# Mutating a minibinder against a Bacteroides nucleotidyl transferase domain protein

The target is a polymerase nucleotidyl transferase domain-containing protein from Bacteroides.

Target sequence: MQKVLLNEVVDYLHKAYPDASIGVGGSVASGTYTADSDVDILFQREGFQKDFLMSFFCKGIKVSIFGISKNGLLQRERNILLNYRNMPISFISSVAVIYDDKELIVDLKSFVRDMVERRKILRYILIDELKVNIRNQLQLAPTSYLETKKRVYAIIDKMISLFYLKFHAGRIVQKQEGRNPYTVIKNDDYMLYEKLKESLPYCSETYYQVKCIFENYIQYMY

Starting binder sequence: MDRKKEIEKIKEKYNIKFEFDGFDDDEISDLFVFMGEFIDYIEDEYGDDDYDEVIKEAKEEYKEELGLDDEEIDDYFDFIIVFLPMYKFLLKQI

Backbone model:
Amino acid sequence: MQKVLLNEVVDYLHKAYPDASIGVGGSVASGTYTADSDVDILFQREGFQKDFLMSFFCKGIKVSIFGISKNGLLQRERNILLNYRNMPISFISSVAVIYDDKELIVDLKSFVRDMVERRKILRYILIDELKVNIRNQLQLAPTSYLETKKRVYAIIDKMISLFYLKFHAGRIVQKQEGRNPYTVIKNDDYMLYEKLKESLPYCSETYYQVKCIFENYIQYMY
Amino acid sequence: MDRKKEIEKIKEKYNIKFEFDGFDDDEISDLFVFMGEFIDYIEDEYGDDDYDEVIKEAKEEYKEELGLDDEEIDDYFDFIIVFLPMYKFLLKQI
């Protein structure tokens, strides 16, 4: 189903724009897709390099067509480098080329690899910046149950990003790993793994535990 | 006129969503209306060949008609360039 729909959509795009670069990402590219999998398409054309997303549902399948520009990536670069889950980076790296006569997708993949290399070079600067971000969030008194819960999730996400900056800065974290990073954390920082596990479920009631992980462990060990 | 209703029908049926840098919800709505008129223009004049030349001519014509500057008309047509083939695809699924 997904592959048939992919081929139909790509055929229409290619017919309209024969010089466009078109690729497919994720599980459809690797053949590991399920009936619930989305169809994600990267579309690039010489002279038209703006960021966009168009999505629709067809035959029970979500189709998404992404335009991702180098300028858009540069404008968001610091945020991209700080976060372990980064959709543009993981998506672009995973794309299987269907049409790329102008080499726009190949060039974009190379640009992403250069960006990840900069993250590797800058990792300790980025670690320090992210620790400041967490510290600043912990200095603000939470005002409500909902605000506290959001902050717990944000700090957990940032501490996982710190782990990836320290141990995996030169590696692109793919979607499946990003959804469940705990096996990787267990392998490289067992102490952090145990502390994160002990703080489950992440909610307003575990705010103090999360604060303590940062203040007593992350701040000194990262 | 009938094109406007057709676009709204397709947008609802397929749950079309479009995110384009610099556009708010009202501008997206205006683009869908404008797109209906543009699709009629394309189909009447050129069929489905040579999109580049058709786009160039339409940009000049609609820039004056809509009272837009160069950046605004380029943004409108960047949206149309991506949506037009997908609109035609979705029409055939009906």

Every structure and every effect on binding described here is a computational prediction, not a measurement.

## Design 1: V82->D

Binder V82, in the fourth helix, rests against target F48 and F52. What happens with aspartate there?

Result: The modelled interface deteriorates sharply, and no reliable pose is found. Burying a charge against aromatic rings is probably too costly. The starting design remains the running best.

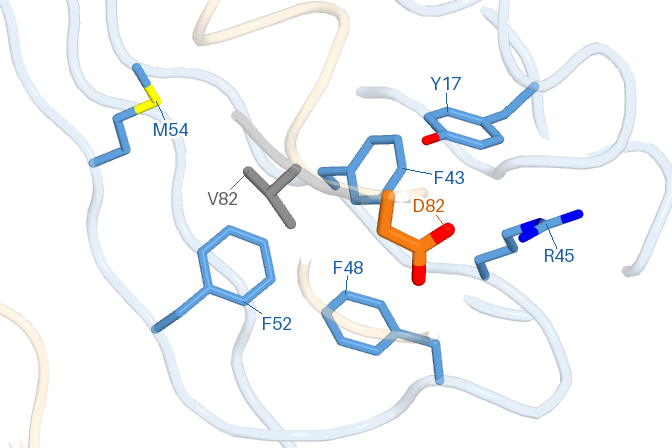
V82->D, laid onto the earlier pose near target F48 and F52, with the old side chain gray, the new one orange and target residues blue. Each close-up shows one of several predicted models, with close polar atoms joined by dashes; the description keeps to bonds found in a majority of the models.

## Design 2: L31->I

L31, in the binder's second helix, has no consistent contact with the target. Does its shape matter?

Result: The predicted effect is about neutral. I31 also stays clear of the target, though binder I81 picks up target F48. The swap is presumably too mild to matter, and it is not kept.

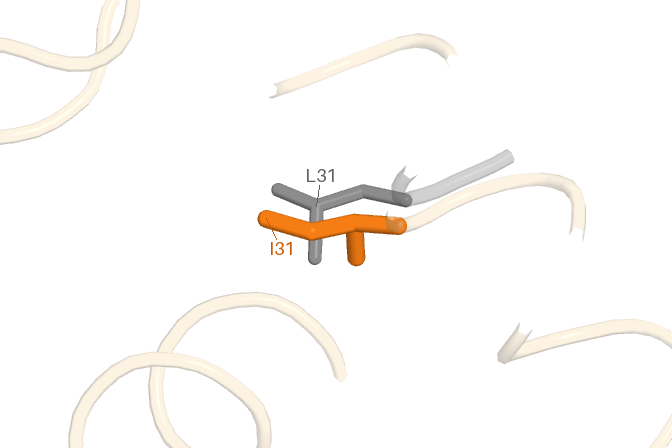
L31->I, with no target residue near enough to draw.

## Design 3: F18->A and L90->K

F18, on the binder's strand, lies against target F52, L53 and M54, while binder L90, in the fourth helix, meets target F56. How do alanine and lysine fare?

Result: The predicted effect is strongly negative, with no dependable pose. Removing a ring and bringing a charge to a nonpolar patch could each be responsible. Both mutations are dropped.

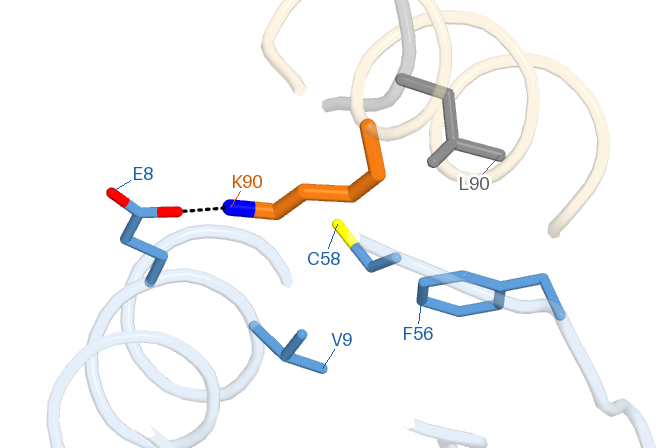
L90->K beside target E8, V9, F56 and C58.

## Design 4: Y14->F and M86->L

Y14, in the binder's first helix, forms a backbone hydrogen bond with target F57 and touches C58. Binder M86, in the fourth helix, sits among target V9, L13, M54, F56 and I65. What comes of removing a hydroxyl and substituting a branched chain?

Result: The modelled interface improves, giving a new running best. F14 keeps the tyrosine's contacts, and L86 holds target L13, M54 and I65 but leaves V9 and F56. Binder I81 gains target F48, and binder F89 gains target C58. Less flexible leucine may suit this hydrophobic site, but neither mutation can be credited alone.

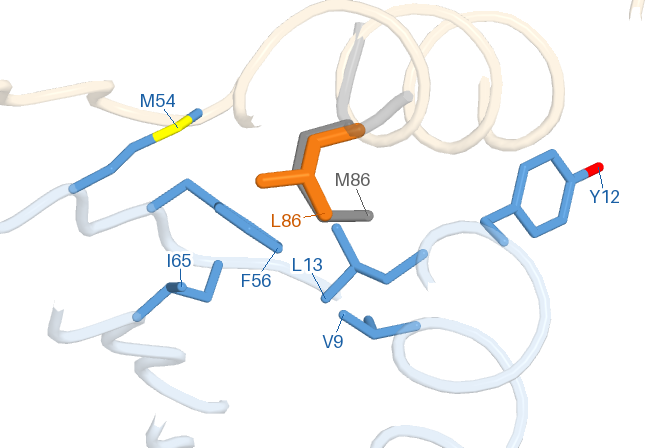
M86->L among target V9, L13, M54, F56 and I65.

## Design 5: D21->E

D21, in the loop after the binder's strand, lies against target D51 and shares a backbone hydrogen bond with it. What does a longer acid do?

Result: The modelled interaction gets stronger, and this design becomes the running best. E21 keeps those contacts, adds a hydrogen bond to the backbone of target D51 and lies along target K50. The extra reach seems to outweigh having a like charge close to D51.

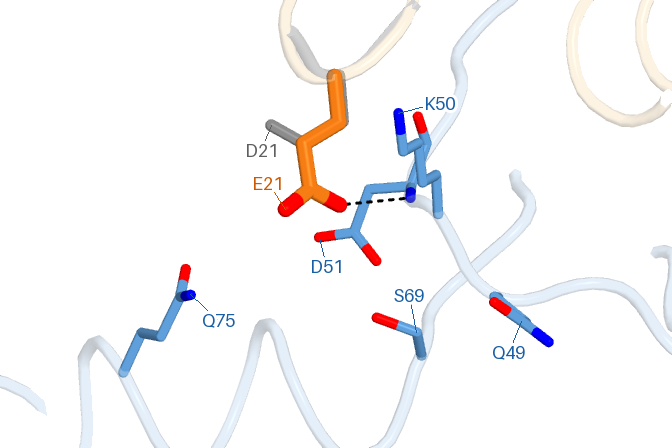
D21->E near target Q49, K50 and D51.

## Design 6: F83->H and Q93->E

In the binder's fourth helix, F83 touches target M54 and Q93 touches target C58. Can these sites take a polar ring and an acid?

Result: The modelled interface deteriorates so much that no trustworthy pose emerges. Histidine may weaken nonpolar packing, or glutamate may be repelled by nearby target E8. Neither is kept.

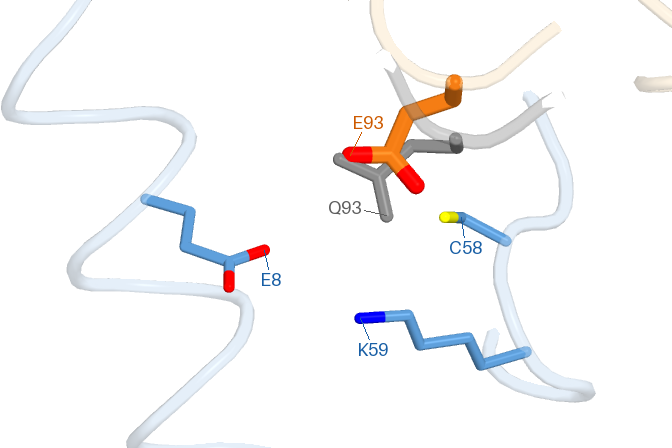
Q93->E near target E8, C58 and K59.

## Design 7: K17->S and P85->F

K17, on the binder's strand, pairs through its backbone with target S55. Binder P85, in the fourth helix, nestles against target Y12, L13, A16 and Y17. What follows from shrinking one and enlarging the other?

Result: The modelled interaction gets much weaker, and the pair is discarded. S17 keeps the pairing and adds a hydrogen bond to target S55, but F85 retains only target A16. Binder Y51 loses target A16 and Y17, and the salt bridge to target R45 shifts from binder D52 to D78. The bulky ring plausibly displaces the helix, though it is not tested alone.

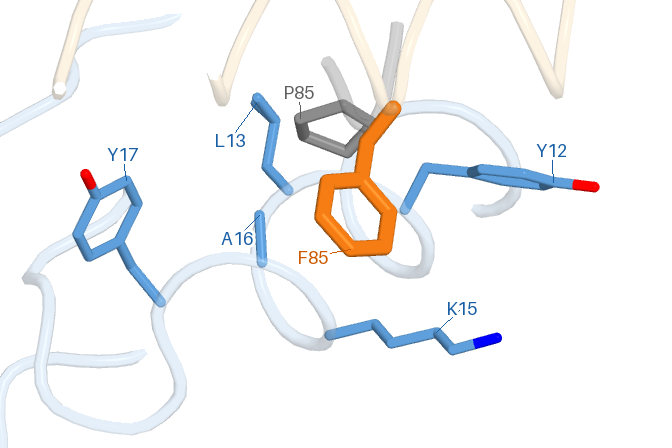
P85->F beside target Y12, L13, A16 and Y17.

## Design 8: F14->N and F20->M

Binder F14 bonds to the backbone of target F57 and touches C58. F20, on the binder's strand, lies against target K50 and F52. What if both rings go?

Result: The predicted effect is negative, so the running best stands. N14 adds a hydrogen bond to the target F57 backbone but loses C58. M20 keeps target F52, while both it and binder E21 lose target K50. Reduced packing at either site could explain the decline.

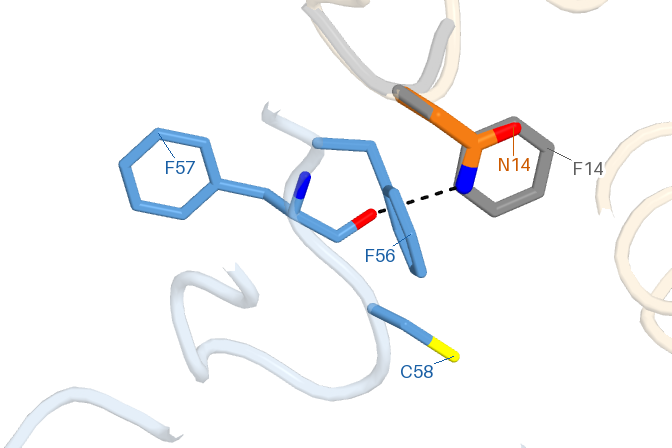
F14->N next to target F56, F57 and C58.

## Design 9: N15->F and E71->R

Binder loop residue N15 touches target F57, and binder E71, in the fourth helix, forms a salt bridge with target K50. How do a new ring and a reversed charge play out?

Result: The modelled interface is about as good as before, and neither mutation is kept. F15 still meets target F57. R71 trades the salt bridge for packing and a hydrogen bond with target Q49, which may offset the loss.

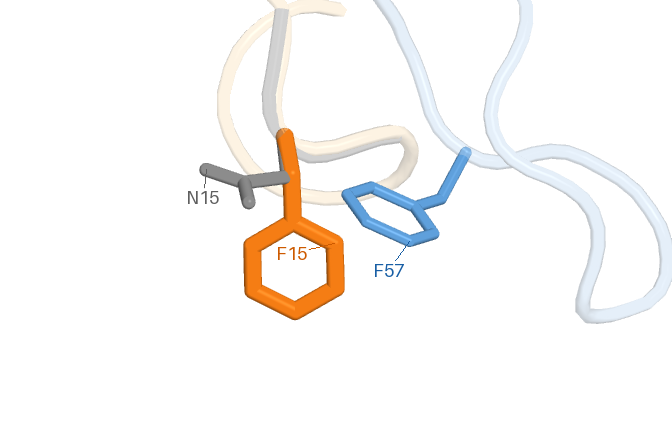
N15->F beside target F57.

## Design 10: D78->Q and L86->I

In the binder's fourth helix, D78 rests on target F48, and L86 contacts target L13, M54 and I65. What do a neutral amide and a differently branched chain bring?

Result: The modelled interface improves, and both mutations enter the running best. Q78 stays on target F48 and hydrogen bonds to the backbone of Q49 and K50, as an amide can by donating hydrogens. I86 keeps leucine's partners and adds target F56. Either change, or both, may supply the gain.

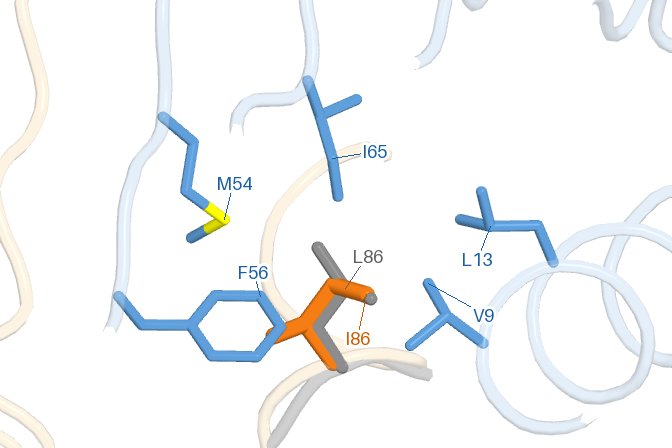
L86->I among target V9, L13, M54, F56 and I65.

## Design 11: E71->R

Binder E71 still forms its salt bridge with target K50. What does arginine do on its own?

Result: The modelled interaction is essentially unchanged, and E71 stays. This time R71 finds no lasting partner, which suggests the salt bridge is dispensable even without a replacement contact.

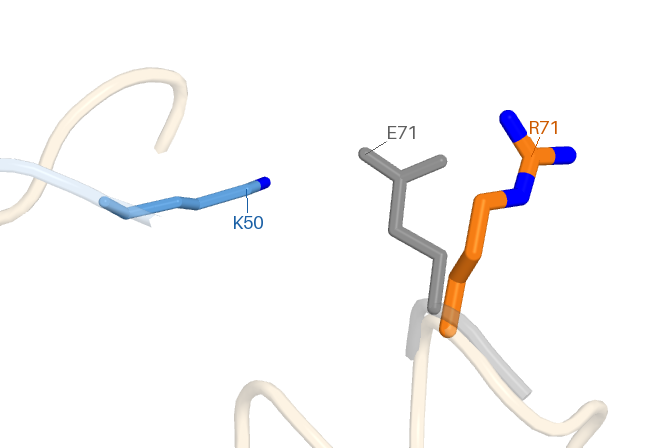
E71->R near target K50.

## Design 12: K17->R

Binder K17 meets target S55 through the backbone. Does a different basic side chain register?

Result: The predicted effect is negligible, and K17 is retained. R17 makes the same backbone bond, which probably depends little on the side chain. Elsewhere, binder Q93 touches target C58.

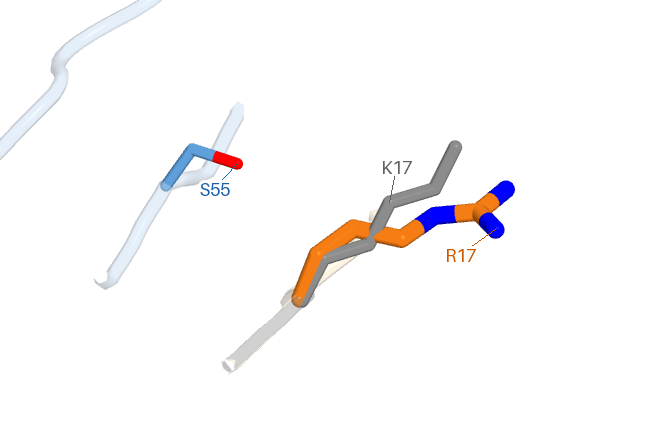
K17->R beside target S55.

## Design 13: F32->K and D74->N

Neither F32, in the binder's second helix, nor D74, in its fourth, regularly touches the target. How freely can they change?

Result: The modelled interface deteriorates severely, and both mutations are dropped. The new residues also lack steady target contacts, so the contacts offer no explanation. One possibility is that F32 supports the binder's own fold.

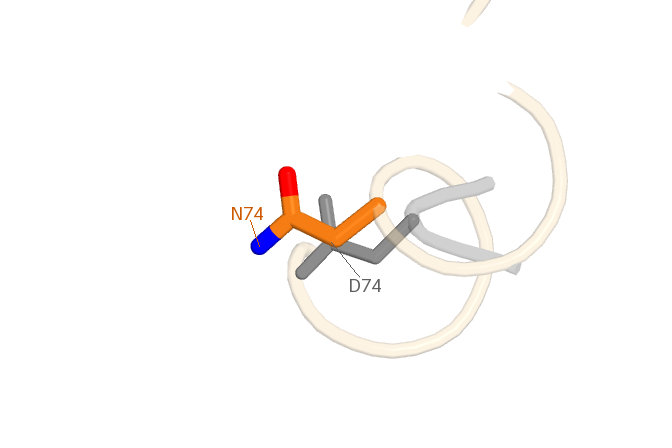
D74->N, with no target residue within drawing range.

## Design 14: D75->L and F89->L

In the binder's fourth helix, D75 forms a salt bridge with target K50, and F89 spreads across target L5, E8, V9, Y12, F56 and C58. Can leucine serve at both?

Result: The modelled interaction stays about level, and the running best is unchanged. L75 lies against target Q49 and K50, while L89 keeps only E8, V9 and Y12. Binder E21 loses some contacts, but binder F23, D74 and V82 gain target K50, Q49 and M54, respectively. Gains and losses may cancel.

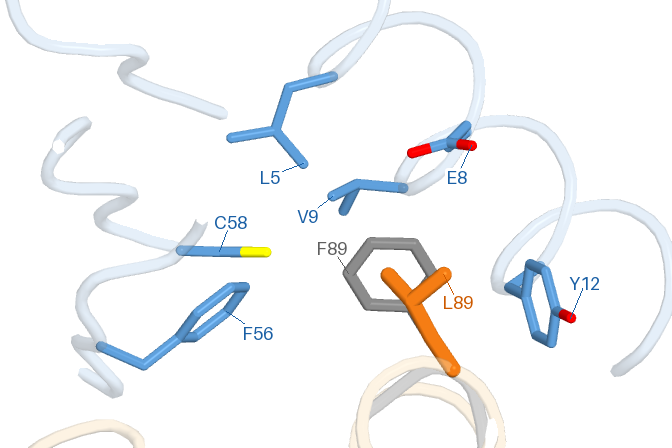
F89->L amid target L5, E8, V9, Y12, F56 and C58.

## Design 15: K17->D and K92->R

Binder K17 pairs with the backbone of target S55, and binder K92, in the fourth helix, only grazes target Y12. What happens with an acid at the first and arginine at the second?

Result: The modelled interface hardly changes, and neither mutation is adopted. Both residues repeat the old contacts. Position 17 appears to accept either charge, which makes P85->F the likelier cause of the loss in design 7.

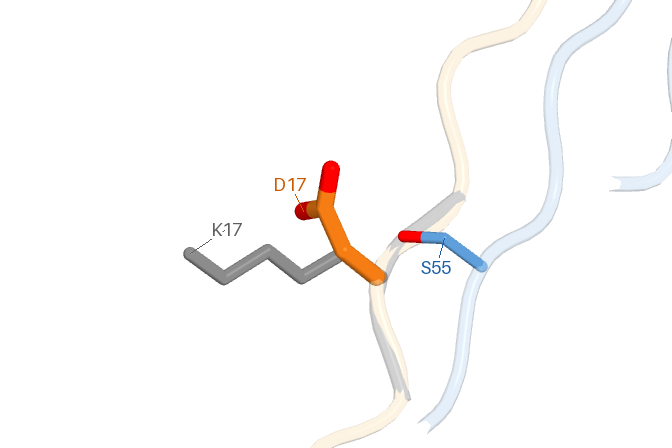
K17->D beside target S55.

## Design 16: F20->H and F23->L

Binder F20 lies against target K50 and F52, and binder loop residue F23 just brushes target K50. How do histidine and leucine compare?

Result: The predicted effect is close to neutral, so both phenylalanines stay. H20 keeps both partners, perhaps because it is also a flat ring, and L23 has no persistent contact. Other contacts shuffle, with binder V82, for example, exchanging target F48 for M54.

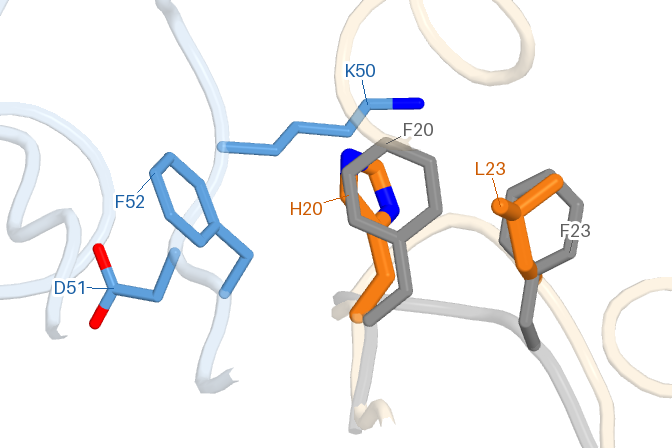
F20->H and F23->L near target K50, D51 and F52.

## Design 17: D52->L and V82->H

D52, in the binder's third helix, forms a salt bridge with target R45. Binder V82 now sits among target F43, F48 and F52. What do leucine and histidine do here?

Result: The modelled interaction gets weaker, and the pair is not kept. L52 touches target Y17 and R45 but cannot form the salt bridge. H82 loses target F48, and binder F20 loses target F52. As with aspartate, a polar group at 82 may fit poorly, though the lost bridge could also contribute.

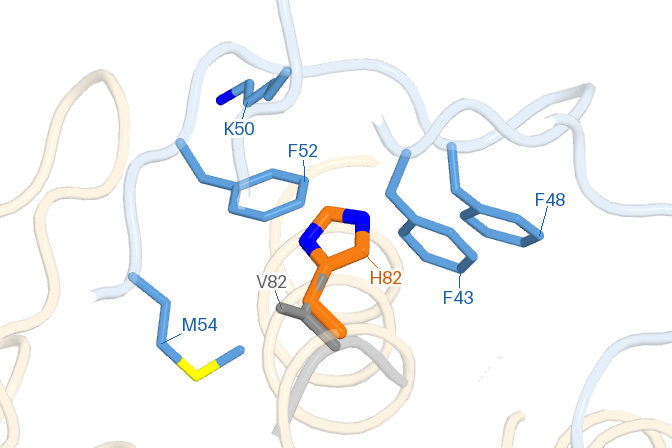
V82->H among target F43, F48, F52 and M54.

## The best design

Design 10 is the best overall, carrying Y14->F, D21->E, D78->Q and M86->I relative to the start. Its modelled interface is greatly improved and is predicted with confidence.

Final binder sequence: MDRKKEIEKIKEKFNIKFEFEGFDDDEISDLFVFMGEFIDYIEDEYGDDDYDEVIKEAKEEYKEELGLDDEEIDDYFQFIIVFLPIYKFLLKQI

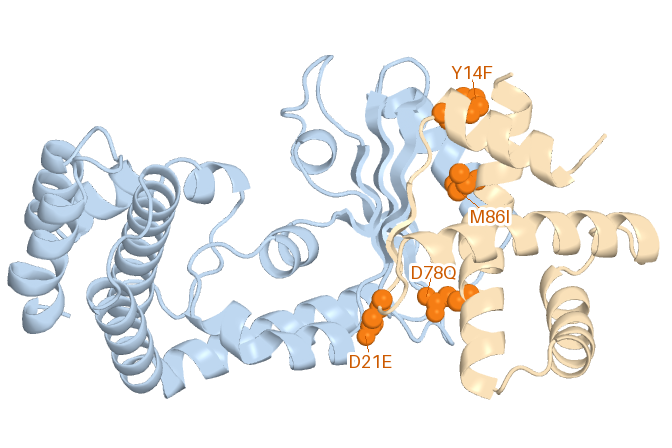
The final complex, with the target pale blue, the binder pale orange and side chains that differ from the start as orange spheres.

## What the predictions favor

The predictions favor a binder that pairs its backbone with the target's edge, using binder positions 14, 17, 19 and 21 against target F57, S55, L53 and D51. The side chain at 17 can vary, while glutamate does better than aspartate at 21. The best design has rings at binder 14, 18 and 20, with histidine apparently tolerated at 20.

The binder's fourth helix supplies most of the nonpolar packing. The models favor valine at 82 against target F43, F48 and F52, compact proline at 85 against the target helix, and a branched hydrophobe at 86 against target L13, M54 and I65. Binder F83, F89 and L90 extend this surface, although leucine seems acceptable at 89. Glutamine at 78 reaches the backbone of the target's loop and improves the prediction together with I86.

At the rim, binder salt bridges from 71 and 75 to target K50 look optional, while the one from 52 to target R45 may be worth keeping. The clearest thing to avoid is an acid at binder 82. Paired mutations also caution against bulk at 85, polar or charged replacements at 83 and 90, truncating F18, and assuming that a residue such as F32 is free to change because it does not touch the target.